Target, an Asp23/Gls24 family envelope stress response protein from Actinomadura: MTGPAHADEAERIAEAALACPDVPALTAGPHARIVTYRVGLPLPGVAVHPDRIEVGIVARRARPFAETAEDVRRRLRPLARDLPIDIMIGDVE

Starting antibody Fv: VH: EVQLVQSGAEVKKPGSSVKVSCKASGYTFTQAMIHWVRQAPGQGLEWIGEIDTYDGSTKYNQKFKDRATLTVDKSTSTAYMELSSLRSEDTAVYYCARPDYIKGTLVPLVWGQGTLVTVSS VL: DIQMTQSPSSVSASVGDRVTITCKASQSIDDYLAWYQQKPGKSPKLLIYKAYNLQSGVPSRFSDSGSGTDFTLTISSLQPEDFATYFCQQDFRIPWTFGGGTKVEIK

Folding the sequences together gives this model.
């Protein structure tokens, strides 16, 4: 669970993930746990933890899903501080 | 100020290897990929590969897979590109580049100054 | 690999001219296209990213149109500092691939 101090970071990560090819949407995953709570509505699809960043994506069937996940991780690296980035493909289009 | 400073020009004979360095400053080195691109005289740009400075993982353009090796030294914030079995057509300016984040997208914004490698007998 | 075909290879123009440069991708790249300016002995300089977004500090005379496979860079009124080589680049899929370049020369 991230607090308000991480909301801006999570929003930047979400914006960047949605800018990646073949990622039409983010998802909180099948258990709705990849989420950032903020003032107003929760932000589904990004969770900033002390030891890692989790991002849940919806992936298009345009290339192997592992390639999409790798591409998202590559593009998010500048925003992730010195933390590992875990990409979960939680839905498909 | 983010900077990428590359090693100096090199003249090489066919069949030898070259190792170009790219020293990063002004940011946390492990927070960005380093890409390598080359440009033959009067020609367009050609992507060689990338290295994730966080864990050292690499991806290569298939054209260079058997001859190019990308590495990093975290202690000196330096990336390296080694190209082996050099041929005259490898004569080019070699660039390192760091992608950066601009309003919802990631673009290769910061480039090293380039390193001329000349391969001649 | 996605091939980027750029034309023309050169154009001879005068200050004040409208210059257009085209770039065609071998498959759809949606809007994942960038344009660079490069002067002799210098690194590429980003002009336009994600097809339509002008990089900070780049004059508004530079613009892009197109999507999918066909893109056009326009310089609406060429200035003396615009004589350079221009490249497109796709960042839709690795390997990054670049157009062959267009040299804009003084007439």
């Amino acid at each position: 669970m991230t607090g308000p101090a991480h909301a801006d970071e999570a929003e930047r990560i979400a914006e960047a993930a949605l800018a990646c090819p073949d990622v039409p949407a983010l998802t909180a995953g099948p258990h709705a746990r990849i989420v950032t709570y903020r003032v107003g509505l929760p932000l589904p699809g990004v969770a900033v933890h002390p030891d890692r960043i989790e991002v849940g994506i919806v992936a298009r069937r345009a290339r192997p899903f592992a390639e999409t996940a790798e591409d998202v991780r590559r593009r998010l690296r500048p925003l992730a501080r010195d933390l590992p980035i875990d990409i979960m493909i939680g839905d498909v289009e | 100020e983010v900077q990428l400073v590359q090693s100096g020009a090199e003249v090489k004979k066919p069949g030898s290897s070259v190792k170009v360095s790219c020293k990063a400053s002004g940011y946390t080195f492990t927070q960005a990929m380093i890409h390598w691109v080359r440009q033959a005289p009067g020609q367009g740009l050609e992507w060689i590969g990338e290295i994730d400075t966080y864990d050292g993982s690499t991806k290569y353009n298939q054209k260079f897979k058997d001859r190019a090796t990308l590495t990093v030294d975290k202690s000196t914030s330096t990336a390296y590109m080694e190209l082996s079995s050099l041929r005259s057509e490898d004569t080019a300016v070699y660039y390192c580049a760091r992608p950066d984040y601009i309003k919802g997208t990631l673009v290769p914004l910061v480039w090293g100054q380039g390193t001329l490698v000349t391969v001649s007998s | 690999d996605i091939q980027m075909t750029q034309s023309p290879s050169s154009v001879s123009a005068s200050v004040g001219d409208r210059v257009t440069i085209t770039c065609k991708a071998s498959q759809s790249i949606d809007d994942y296209l960038a344009w660079y300016q490069q002067k002799p002995g210098k690194s590429p300089k980003l002009l336009i990213y994600k097809a339509y977004n002008l990089q900070s500090g780049v004059p508004s005379r530079f613009s892009d149109s197109g999507s999918g496979t066909d893109f056009t860079l326009t310089i609406s009124s060429l200035q003396p500092e615009d004589f350079a080589t221009y490249f497109c680049q796709q960042d839709f899929r690795i390997p990054w691939t670049f157009g062959g370049g267009t040299k804009v020369e003084i007439k």

The site spans two mainly helical stretches of the target, R12 to A19 and E67 to L79, and their neighboring loops. It is highly charged, with basic R63, R74, R75 and R77 and acidic E15, D22, E67 and E70, while A16, A19, P21, P78 and L79 offer nonpolar surface.

Nothing here is measured in a lab: structures and outcomes alike are computed. Numbering runs sequentially along each chain. Antibody residues are marked heavy-chain or light-chain, and unmarked residues belong to the target.

## Round 1: heavy-chain M33D

Heavy-chain M33D, in CDR-H1, leaves predicted binding about the same, so the starting design remains the current lead. Aspartate rests against R74 as methionine does, but forms no salt bridge despite its complementary charge. Nearby, light-chain I94 loses its packing against that arginine.

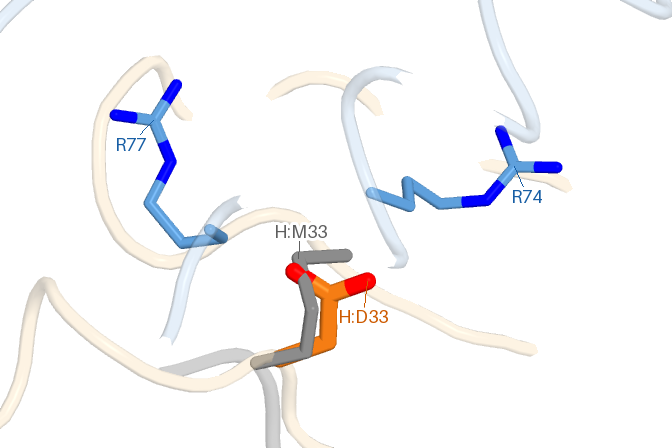
Heavy-chain M33D beside R74 and R77, with the old side chain gray, the new one orange and target residues blue. Only one of the repeated predictions is pictured each time, with dashes for its possible hydrogen bonds; a bond that most other predictions lack is treated as absent in the text.

## Round 2: heavy-chain Y101K

With heavy-chain Y101K, in CDR-H3, predicted binding is much weaker. The tyrosine hydrogen-bonds to E15 and lies against A16 and L79. The lysine variant cannot be placed reliably, but a charged tip probably suits this nonpolar patch poorly, even with E15 nearby.

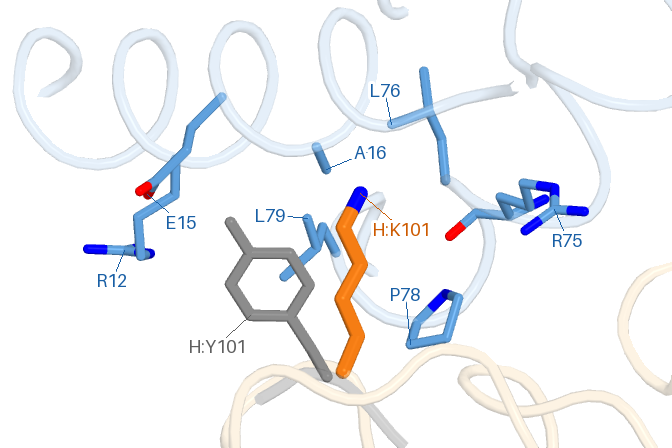
Heavy-chain Y101K overlaid on the earlier pose, near E15, A16 and L79.

## Round 3: heavy-chain K59D

The CDR-H2 substitution heavy-chain K59D makes little difference in silico and is not kept. Lysine's salt bridge to E70 disappears, and aspartate only grazes R74. Packing also lapses between heavy-chain Y101 and A16, and between light-chain I94 and R74. Tolerance of a charge reversal suggests that the E70 bridge contributes little.

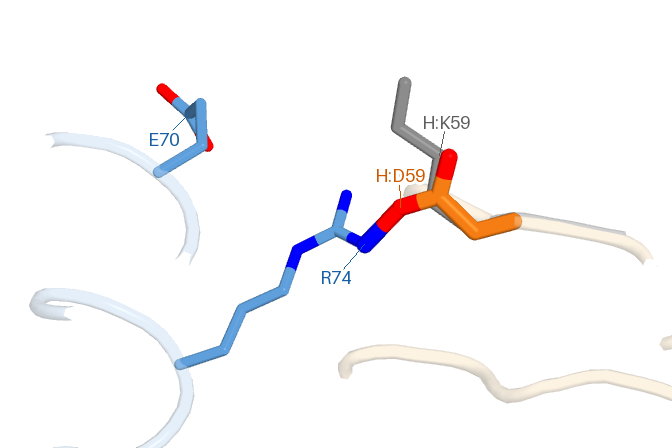
Heavy-chain K59D with E70 and R74.

## Round 4: light-chain R93L

Light-chain R93L, in CDR-L3, is strongly disfavored by the calculation. Arginine pairs with D22 and lies against R63 despite their like charges. Leucine could offer packing but no ion pair, which may explain the loss, although the variant's pose is too uncertain to check.

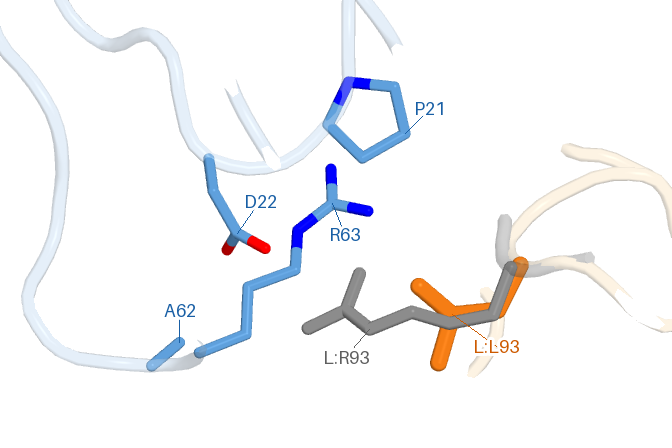
Light-chain R93L near D22 and R63.

## Round 5: heavy-chain E50A

Predicted affinity decreases sharply with heavy-chain E50A, in CDR-H2. The glutamate both touches R74 and forms a salt bridge with it. No dependable pose emerges for alanine, which presumably leaves that arginine without a countercharge in the interface.

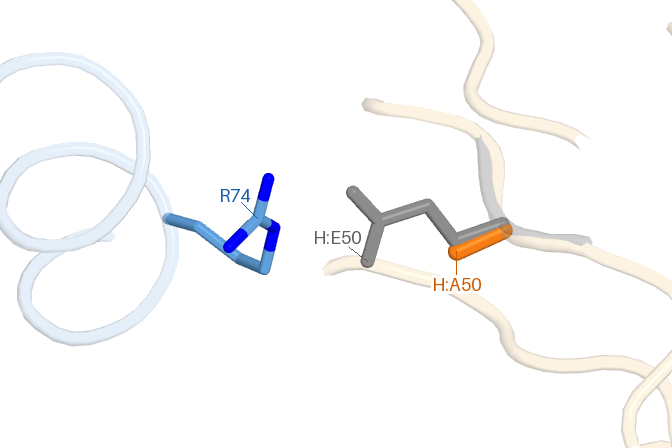
Heavy-chain E50A overlaid on the earlier pose, beside R74.

## Round 6: light-chain Y32F

Light-chain Y32F, in CDR-L1, performs about as well as the current lead in silico, and the lead is unchanged. Removing the hydroxyl costs a hydrogen bond to the A19 backbone, and the ring's contacts move from A19 and P21 to C20 and P21. Light-chain R93 gains a hydrogen bond to the A62 backbone. The ring alone appears sufficient.

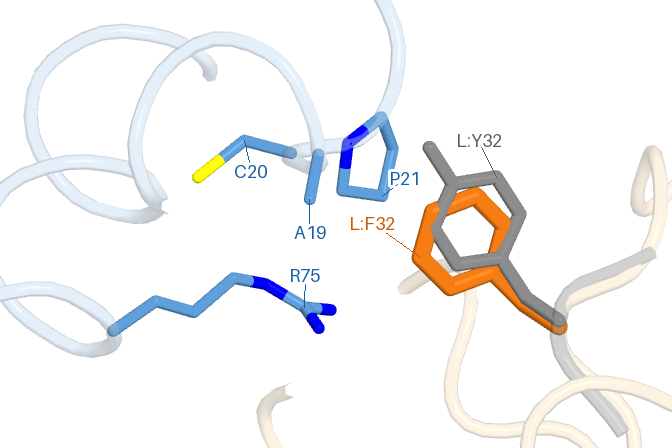
Light-chain Y32F with A19, C20 and P21.

## Round 7: light-chain Y32E

Light-chain Y32E gives a far poorer predicted binder. Tyrosine's ring covers A19 and P21, whereas the glutamate variant has no trustworthy pose. Given that phenylalanine is tolerated, this surface seems to prefer an aromatic face to a carboxylate.

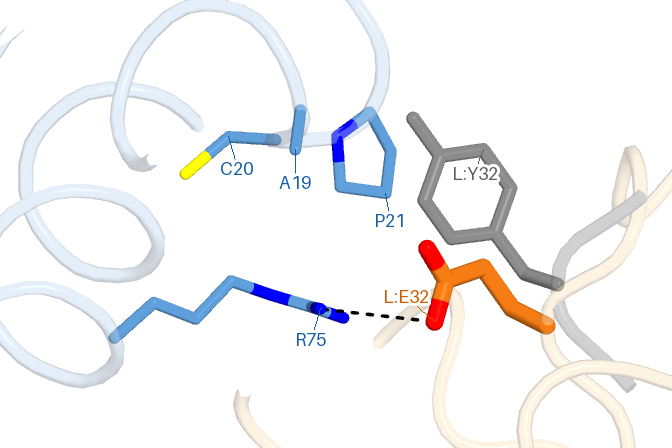
Light-chain Y32E near A19, P21 and R75.

## Round 8: light-chain R93E

Light-chain R93E underperforms badly in silico. Glutamate cannot reproduce arginine's bridge to D22, and any attraction to R63 seems not to compensate, though the new contacts are unresolved. Together with the leucine result, this suggests a need for a long, positive side chain.

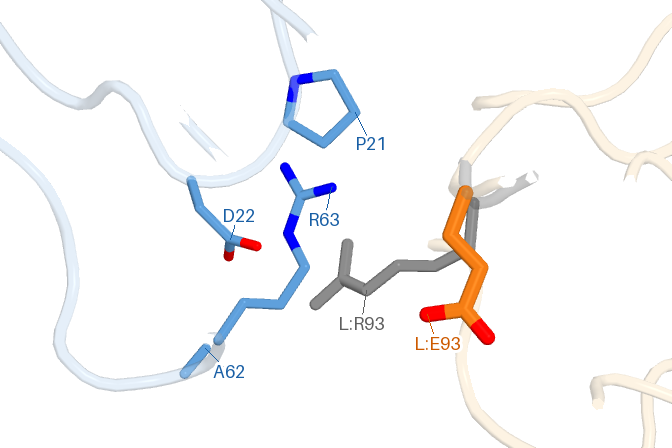
Light-chain R93E beside D22 and R63.

## Round 9: light-chain F92Y

Predicted binding is stronger with light-chain F92Y, in CDR-L3, and this variant becomes the current lead. Phenylalanine contacts only P21. Tyrosine keeps that contact, extends to D22 and R63, and hydrogen-bonds to D22, with a backbone hydrogen bond to R63 as well.

Light-chain R93 meanwhile trades D22 for E67 as its salt-bridge partner, and its charge no longer crowds R63. The hydroxyl plausibly helps both directly and through this rearrangement.

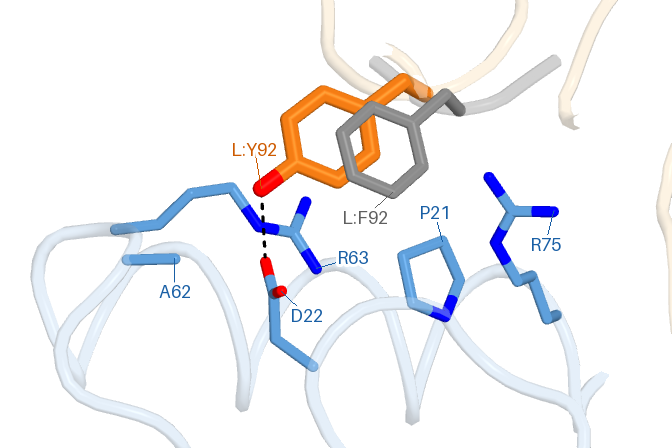
Light-chain F92Y with P21, D22 and R63.

## Round 10: light-chain Y92E

Light-chain Y92E decreases predicted affinity. Glutamate still touches P21 and forms a salt bridge with R63, but it replaces tyrosine's hydrogen bond to D22 with a close approach of two acids. Light-chain R93 also loses E67, and its charge again sits near R63. These costs apparently outweigh the new ion pair.

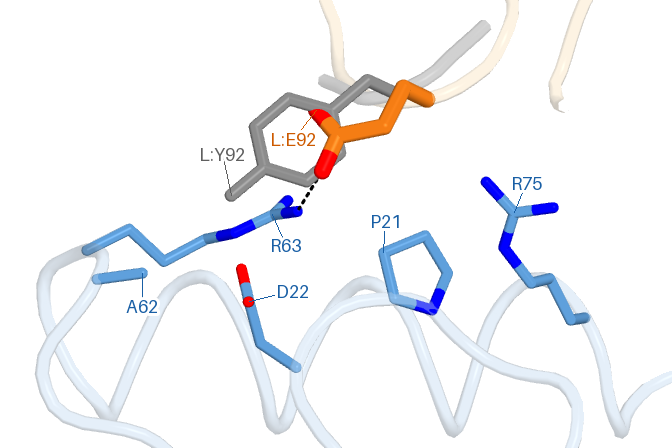
Light-chain Y92E near P21, D22 and R63.

## Round 11: light-chain Y32F

Light-chain Y32F, now alongside light-chain Y92, outperforms the current lead in silico and is carried forward. The hydrogen bond to the A19 backbone goes and the ring stays on P21, so the contacts do not explain the gain. The same substitution is neutral in round 6, which suggests that its value depends on its neighbors.

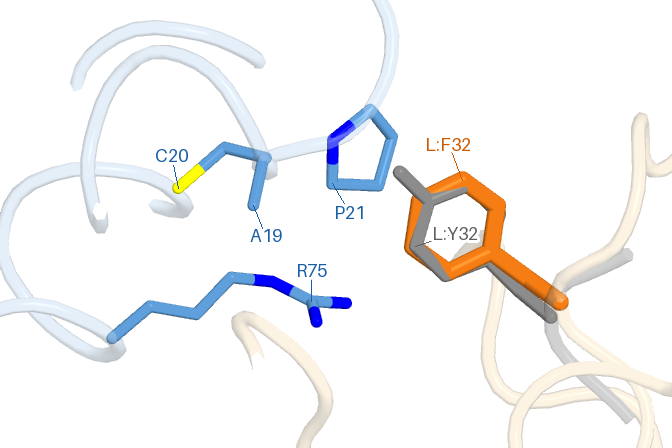
Light-chain Y32F beside A19, C20 and P21.

## Round 12: light-chain Y92E

In the presence of light-chain F32, light-chain Y92E makes predicted binding much weaker. Glutamate again pairs with R63 while sitting close to D22, and it adds a backbone hydrogen bond with R75. The pose shifts, and light-chain R93 loses both R63 and E67. Putting an acid where tyrosine donates a hydrogen bond to D22 again looks costly.

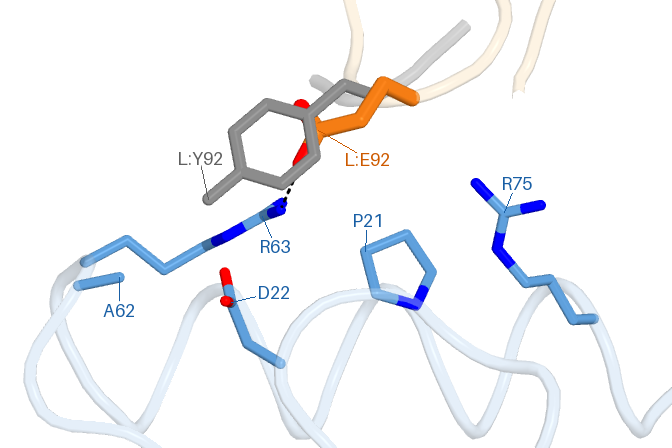
Light-chain Y92E with D22, R63 and R75.

## Round 13: light-chain Y92L

The calculation strongly disfavors light-chain Y92L. Leucine retains P21 and gains a backbone hydrogen bond with R75, but gives up tyrosine's contacts with D22 and R63. Light-chain R93 returns from E67 to D22, its charge close to R63. Nonpolar bulk alone seems unable to sustain the arrangement seen with tyrosine.

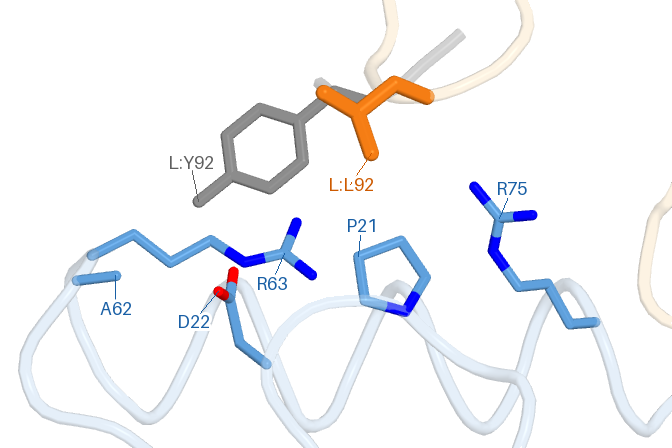
Light-chain Y92L near P21, D22, R63 and R75.

## Round 14: heavy-chain P99L and light-chain I94L

Together, heavy-chain P99L in CDR-H3 and light-chain I94L in CDR-L3 increase predicted affinity, and both join the current lead. Light-chain L94 settles against R74, which isoleucine only brushes. Heavy-chain position 99 has no consistent target contact before or after, so any effect is probably indirect, perhaps through loop shape.

Elsewhere, heavy-chain K59 reaches R74 and heavy-chain Y101 hydrogen-bonds to the R75 backbone. At R77, heavy-chain D52 exchanges its salt bridge for packing and heavy-chain Y54 loses contact, while light-chain Y92 drops its backbone hydrogen bond with R63. Neither substitution is tested alone, so the gain belongs to the pair.

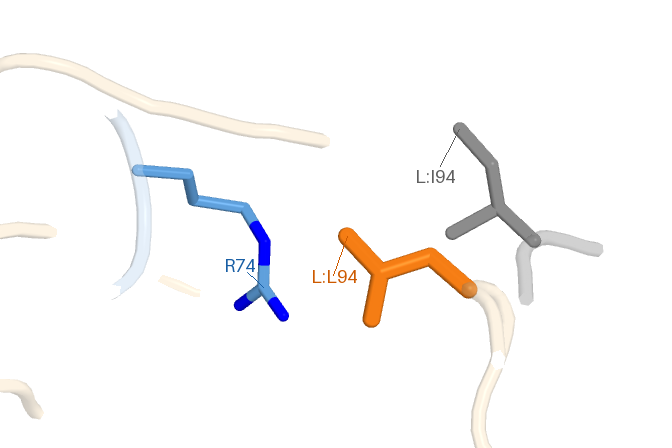
Light-chain I94L beside R74.

## Round 15: heavy-chain E50F and light-chain L94M

Combining heavy-chain E50F with light-chain L94M yields a far poorer predicted binder. Both original side chains lie against R74, and the variant cannot be positioned with confidence. Loss of the glutamate's salt bridge is a likely cause, in line with round 5, but the added ring or the methionine may also contribute.

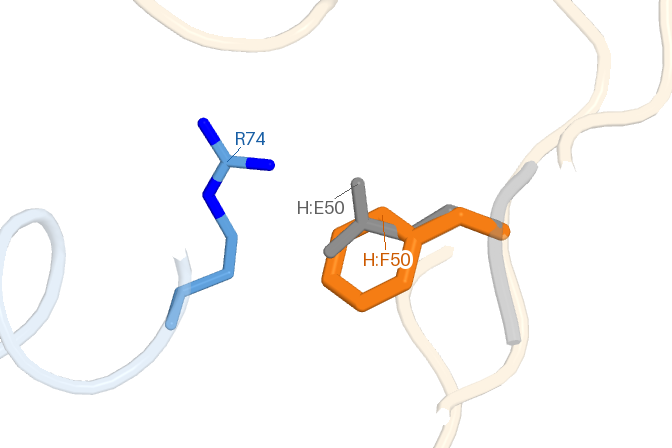
Heavy-chain E50F overlaid on the earlier pose, next to R74.

## Round 16: heavy-chain Y101Q

Heavy-chain Y101Q underperforms the current lead in silico. Glutamine preserves the hydrogen bond to the R75 backbone and the contacts with P78 and L79, but no longer reaches A16. Light-chain D91 loses its salt bridge to R75, and heavy-chain K59 leaves R74. In return, heavy-chain L106 meets P78 and light-chain Y92 regains its backbone hydrogen bond with R63. As with lysine, a slender polar side chain probably covers this patch less well than a ring.

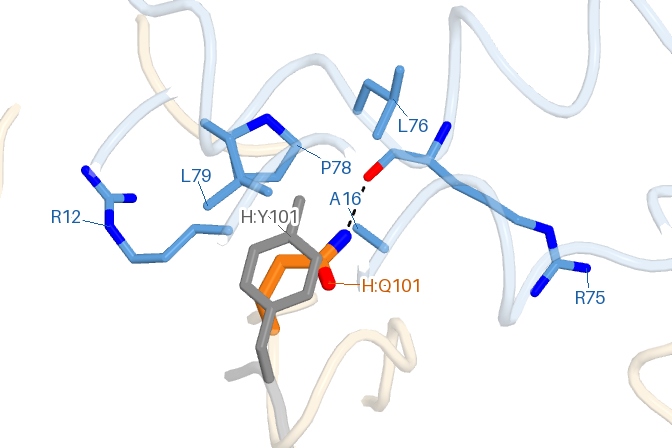
Heavy-chain Y101Q with A16, R75, P78 and L79.

## The resulting design

The best design carries heavy-chain P99L and light-chain Y32F, F92Y and I94L, and its predicted binding is far stronger than that of the start.

Final sequence: VH: EVQLVQSGAEVKKPGSSVKVSCKASGYTFTQAMIHWVRQAPGQGLEWIGEIDTYDGSTKYNQKFKDRATLTVDKSTSTAYMELSSLRSEDTAVYYCARLDYIKGTLVPLVWGQGTLVTVSS VL: DIQMTQSPSSVSASVGDRVTITCKASQSIDDFLAWYQQKPGKSPKLLIYKAYNLQSGVPSRFSDSGSGTDFTLTISSLQPEDFATYFCQQDYRLPWTFGGGTKVEIK

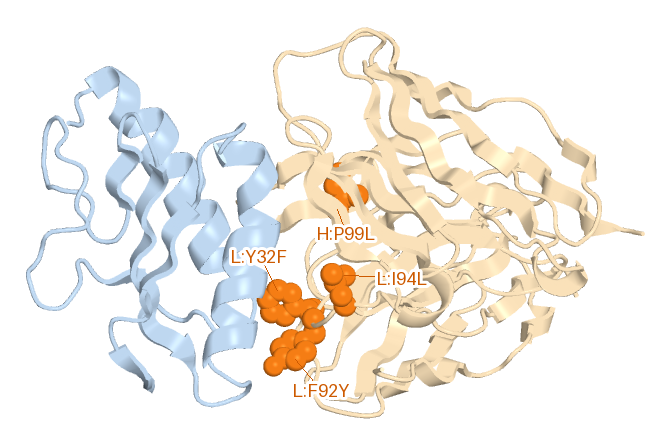
The whole final complex, with the target pale blue, the binder pale orange and side chains that differ from the start as orange spheres.

## What the target wants

Around R74, the predictions favor an acid at heavy-chain position 50, with leucine at light-chain position 94 packing against the same arginine. That leucine is supported only together with heavy-chain L99. The A16, P78 and L79 patch is best served by tyrosine at heavy-chain position 101. R75 pairs with light-chain D91 in the modelled complex, though that position is untested.

Around P21, the calculation prefers two aromatic rings: phenylalanine at light-chain position 32, and tyrosine at light-chain position 92, where it can hydrogen-bond to D22. Arginine is favored at light-chain position 93, from which it reaches E67.

Heavy-chain positions 33 and 59 each accept aspartate without predicted benefit. The changes to avoid, by these predictions, are removing the acid at heavy-chain 50, putting lysine or glutamine at heavy-chain 101, placing glutamate at light-chain 32, 92 or 93, and using leucine at light-chain 92 or 93. Although the site is rich in arginine, none of the added acids improves predicted binding.